The target is a PKD domain-containing protein from Bacteroidota.

Target sequence: MQNLIKNTLAFVSIIALTTFSACSKSEETPQSVETYFTPIAAFAFTMEEKNGSMLVTFTNTSSYADTYKWEFGDGNSSASGSPTHVYPIPVTKPKLYTIVLTASHSENGLSNKSSRILTINPPE

Starting minibinder: DDLNFDFEFSFGIDVQEMERQLQRLIDVLRDVDVDYDYDQMERFMEFVQRQQRDNPQLAQLIQQLAEEIRRREQ

All structures and effects on binding described here come from computation, not experiment.

The first mutant combines L3Q, F9M, V34I and F47Y, and is predicted to bind far more weakly than the starting design. The binder's Leu3, Phe9, Val34 and Phe47 originally rest against the target's Thr119, Ser115, Pro94/Leu96 and Lys113, respectively. The mutant has no reliable docked model, so the cause cannot be traced.

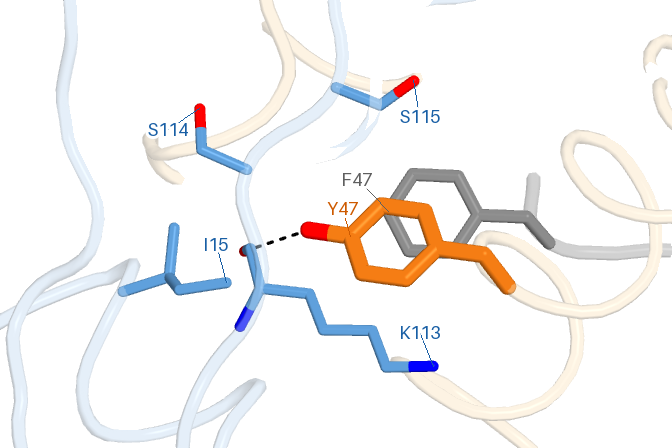
F47Y near the target's Lys113, Ser114 and Ser115, with the old side chain gray, the new one orange and target residues blue. Here and below, any dashes link polar atoms that lie close in one sampled model; the text follows the consensus of the predictions, so the two can differ.

Applying F5E, F9L, D35W and Y36W to the starting design is expected to reduce affinity sharply. No trustworthy placement emerges. The mutations remove the binder's Phe5 ring from target Ile117 and the Asp35 charge from target Lys95, and either loss could matter.

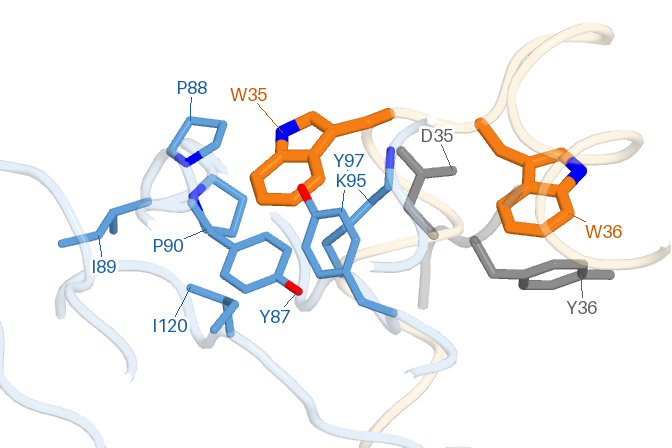
D35W and Y36W laid onto the earlier pose, near target Tyr87, Lys95 and Tyr97.

With D2H, Q40T, F47Q and Q60R, predicted binding is improved. In the binder's N-terminal loop, Asp2 has no stable contact, whereas His2 lies against target Asn121 and Glu124, an acidic neighbor that probably suits histidine better. In the second helix, Thr40 keeps the contact with target Gly73, and Gln47 stays against target Lys113 while adding a hydrogen bond to Ser115 that phenylalanine cannot make. Binder position 60 stays off the interface. The gain cannot be assigned to one mutation, and all four are carried forward.

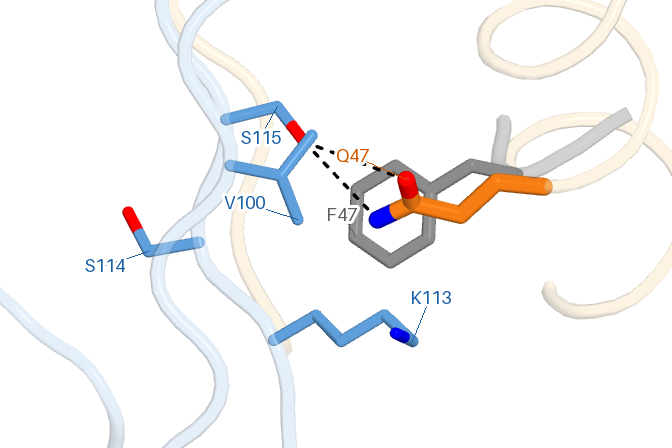
F47Q with target Val100, Lys113, Ser114 and Ser115.

Adding R43P is predicted to strengthen binding. Arg43, in the binder's second helix, has no persistent partner in the best design so far, while Pro43 sits against target Val100. A compact nonpolar ring plausibly suits that valine better than a long, charged side chain. The binder's Tyr36 also gains packing on target Leu96 and a hydrogen bond to Thr98, although Gln47 loses its bond to target Ser115. This mutant becomes the best design so far.

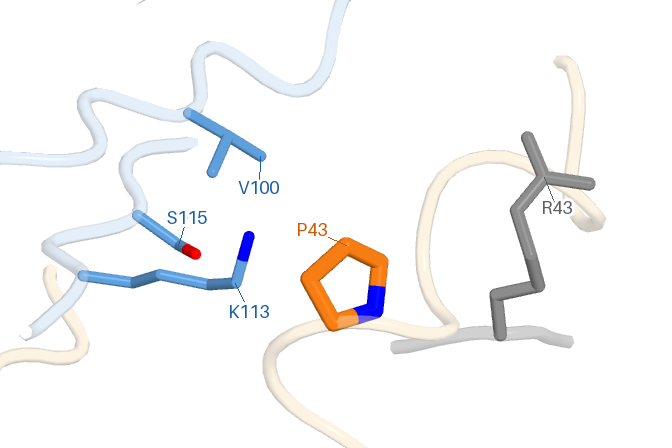
R43P near target Val100, Lys113 and Ser115, with the old binder laid onto the new pose.

A mutant carrying F5Y, F7L, F9R and F11Q ranks far worse. In the best design so far, the binder's Phe7 and Phe9 pair backbone to backbone with target Ile117 and Ser115, as neighboring strands do in a sheet. Phe5 and Phe7 also pack against that isoleucine, and Phe11 against target Asn112. The binder shifts and this stretch all but lets go, suggesting that the rings help hold the strand in place.

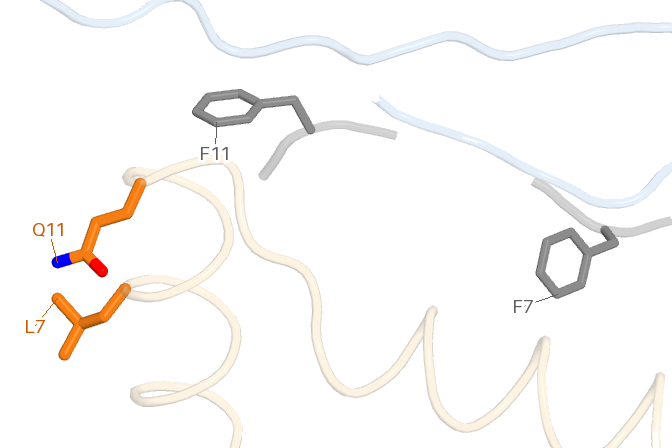
F11Q and F7L, with the old binder laid onto the new pose and no target residue close enough to draw.

D6T alone is predicted to weaken binding greatly. The binder's Asp6, just before its strand, forms a salt bridge with target Arg116, while neutral Thr6 only grazes Ile117. Binder Glu8 takes up a salt bridge with the arginine, but this apparently cannot replace a negative charge at position 6.

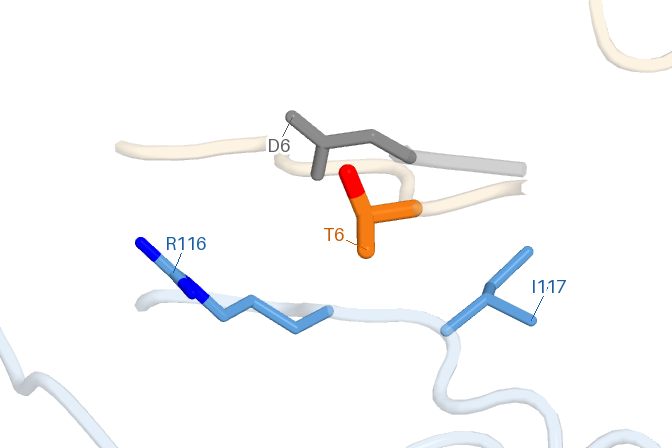
D6T with target Arg116 and Ile117.

Together, H2Y, L3V, F9S and F11T leave predicted binding much reduced. The binder's His2 and Leu3 had hydrogen bonded to target Pro122 and Asn121. In the shifted model, Tyr2 lies against target Thr119 and Val3 only brushes Ile117. Ser9 and Thr11 find no lasting partners, and even the unchanged Phe7 loses its pairing with target Ile117.

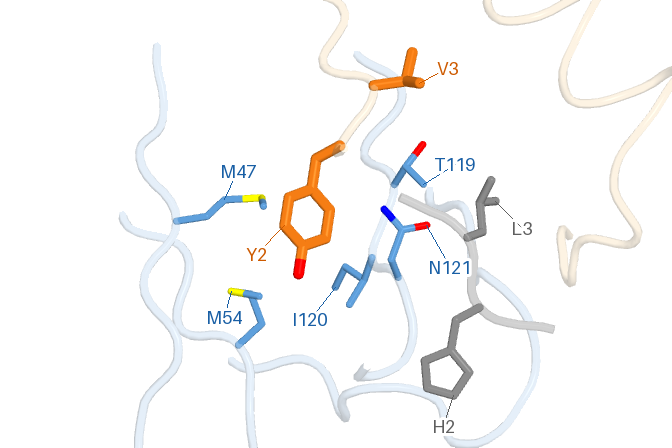
H2Y and L3V near target Thr119, Ile120 and Asn121, with the old binder laid onto the new pose.

The combination of D1H, H2D, F5M and F7W is expected to reduce affinity substantially. The binder shifts, and neither His1 nor Asp2 holds on to the target's C-terminal tail. Met5 packs against target Leu96 instead of Ile117. Trp7 touches target Arg116 and Ile117 but lacks the backbone pairing of Phe7, perhaps because the larger ring fits poorly.

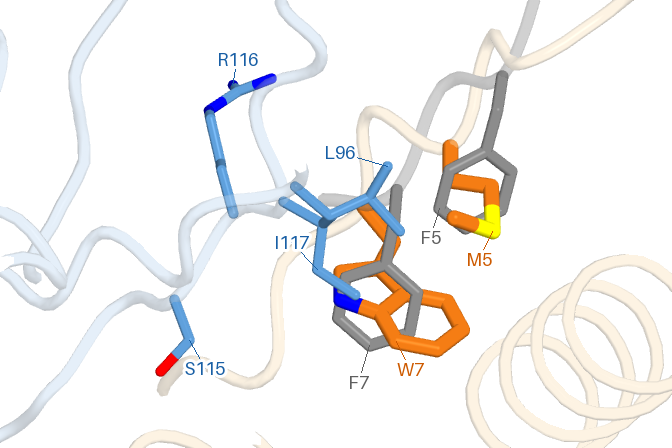
F7W and F5M near target Leu96, Ser115, Arg116 and Ile117, with the old binder laid onto the new pose.

F7W, D35V, Y36D and P43M give a mutant that ranks far worse, with no dependable model of the complex. The binder's Asp35 had paired its backbone with target Pro94 and Leu96 and its charge with Lys95. Valine cannot form that salt bridge, and Asp36 would put a charge against the target's nonpolar Leu96 and Ile117. These are plausible causes, but the other two mutations may contribute.

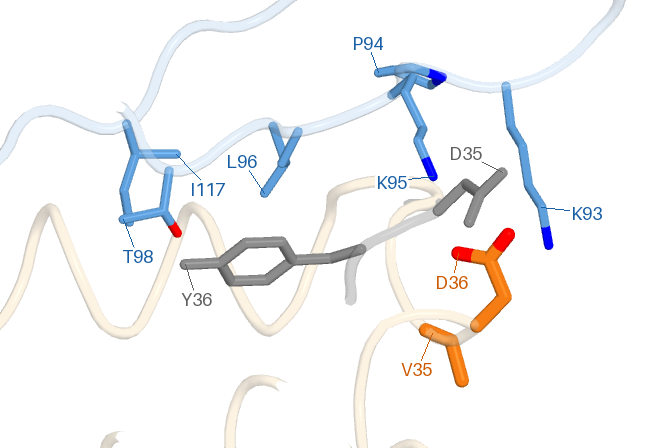
D35V and Y36D laid onto the earlier pose, near target Lys93, Lys95, Leu96 and Thr98.

The mutant with L3A, D6T, S10K and Y36F is predicted to bind much more weakly. In a shifted pose, the binder's Ala3 keeps little of leucine's contact with target Thr119, and Lys10 has no regular partner. Phe36 still covers target Leu96 and Ile117 but lacks the hydroxyl that bonded to Thr98. The salt bridge from position 6 is lost again, and since D6T is costly alone, the other effects are uncertain.

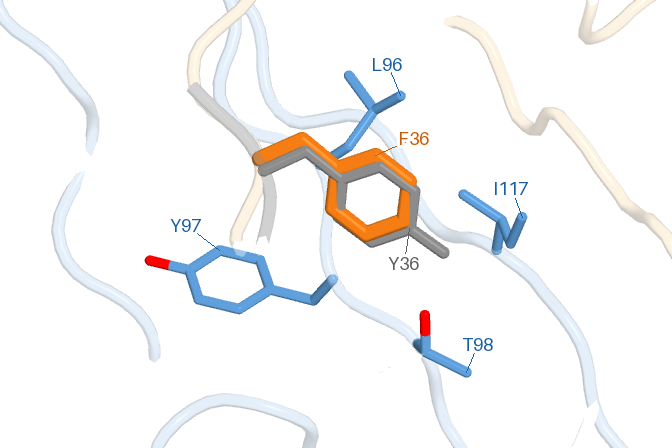
Y36F near target Leu96, Thr98 and Ile117, with the old binder laid onto the new pose.

Introducing H2P, F7E, E8Q and L25M is predicted to weaken binding severely. The binder docks differently, with positions 2, 7 and 8 disengaged, although Met25 in its first helix touches target Ile117 as Leu25 did. A charged glutamate is probably a poor substitute for the ring against that isoleucine.

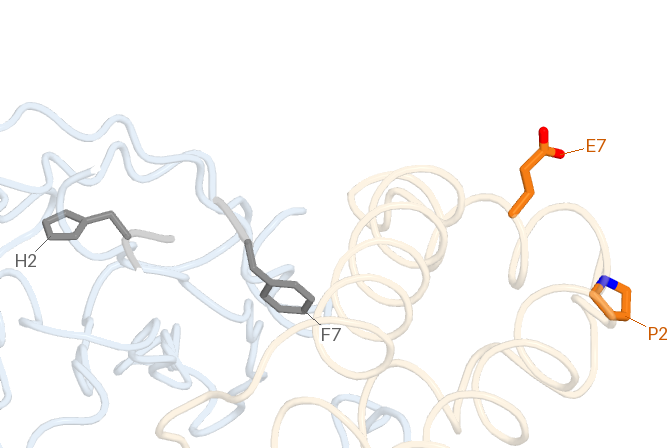
H2P and F7E, with the old binder laid onto the new pose and no target residue within drawing range.

For H2P, F5E, P43R and L58I, predicted binding is reduced. The binder's Pro2 gives up the target's tail, Glu5 leaves target Ile117 and only skims Thr119, and Arg43 loses target Val100. Binder position 58 remains away from the interface. As the pose shifts, binder Phe9 packs against target Ser115 and Ile117, which may soften the loss.

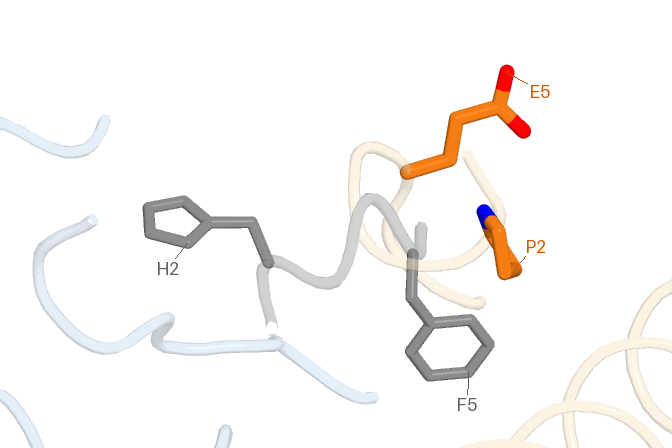
H2P and F5E, with the old binder laid onto the new pose and no target residue near enough to show.

Combining F9W, F11M, D33S and D35E is expected to lower affinity markedly, and the binder has no convincing placement. Its Asp33 and Asp35 had formed salt bridges with target Lys93 and Lys95. Serine removes one charge and glutamate extends the other, but the two phenylalanine replacements could equally be responsible.

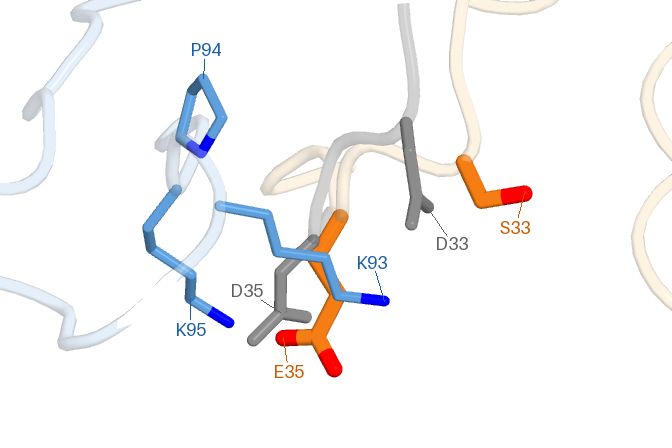
D35E and D33S laid onto the earlier pose, near target Lys93, Pro94 and Lys95.

F7Y by itself ranks far worse. It adds only a hydroxyl, yet the binder adopts a different pose, and position 7 loses both its packing and its backbone pairing with target Ile117. Since leucine, tryptophan and glutamate also appear here only in poorly ranked mutants, the site seems to need phenylalanine's particular size and nonpolar character.

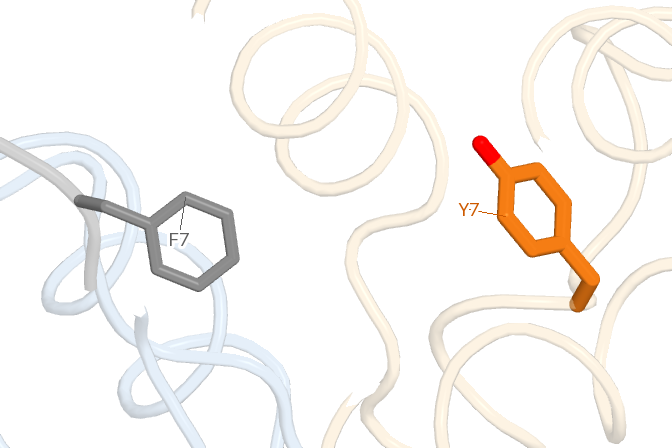
F7Y, with the old binder laid onto the new pose and no target residue close enough to draw.

The E8S mutant is predicted to bind more weakly. Both Glu8 and Ser8 in the binder's strand touch target Arg116, so the contacts do not explain the difference. Glutamate may offer a general attraction to the arginine, or simply favor a strand more.

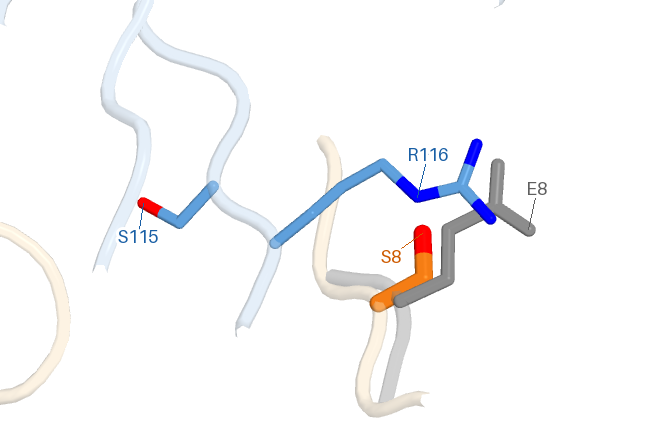
E8S with target Ser115 and Arg116.

T40Q, which restores the starting residue, is predicted to weaken binding considerably. The binder's Thr40 touches target Gly73 and hydrogen bonds to Thr98. Gln40 still touches the glycine and has a backbone hydrogen bond with Thr98, but binder Tyr36 and Phe44 lose their packing on target Ile117 and Thr98, respectively. The shorter threonine probably lets the helix sit more snugly.

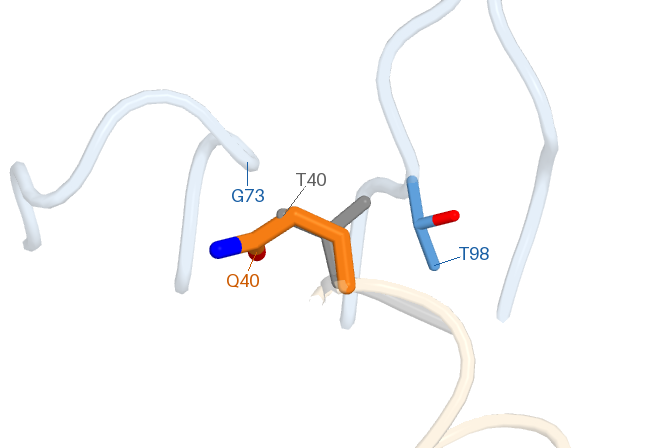
T40Q with target Gly73 and Thr98.

The best design overall carries D2H, Q40T, R43P, F47Q and Q60R. It has a confidently modelled interface and is predicted to bind far more tightly than the starting design.

Final sequence: DHLNFDFEFSFGIDVQEMERQLQRLIDVLRDVDVDYDYDTMEPFMEQVQRQQRDNPQLARLIQQLAEEIRRREQ

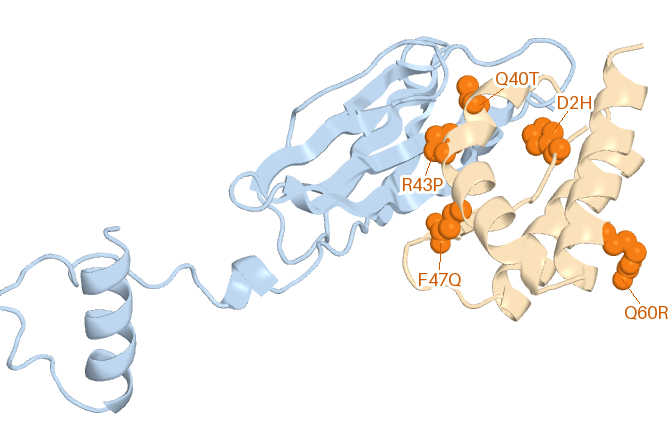
The whole final complex, with the target pale blue, the binder pale orange and side chains that differ from the start as orange spheres.

The predictions favor a binder that pairs its backbone with the target at Ser115 and Ile117, through Phe9 and Phe7, and at Pro94 and Leu96, through Asp35. Target Ile117 is the nonpolar center, covered by the binder's Phe5, Phe7, Leu25, Tyr36 and Phe44. Acidic binder residues are favored beside the target's positive charges: Asp6 and Glu8 at Arg116 and, on less direct evidence, Asp33 and Asp35 at Lys93 and Lys95. Compact side chains suit the binder's second helix, with Thr40 at target Thr98 and Pro43 at target Val100. The binder's His2 and Leu3 hold the target's tail, though neither is tested alone.

The predictions argue against adding even a hydroxyl to the binder's Phe7, removing the charge at position 6 or 8, and placing glutamine at 40 or arginine at 43. Replacing several of the phenylalanines along the binder's strand at once is also disfavored.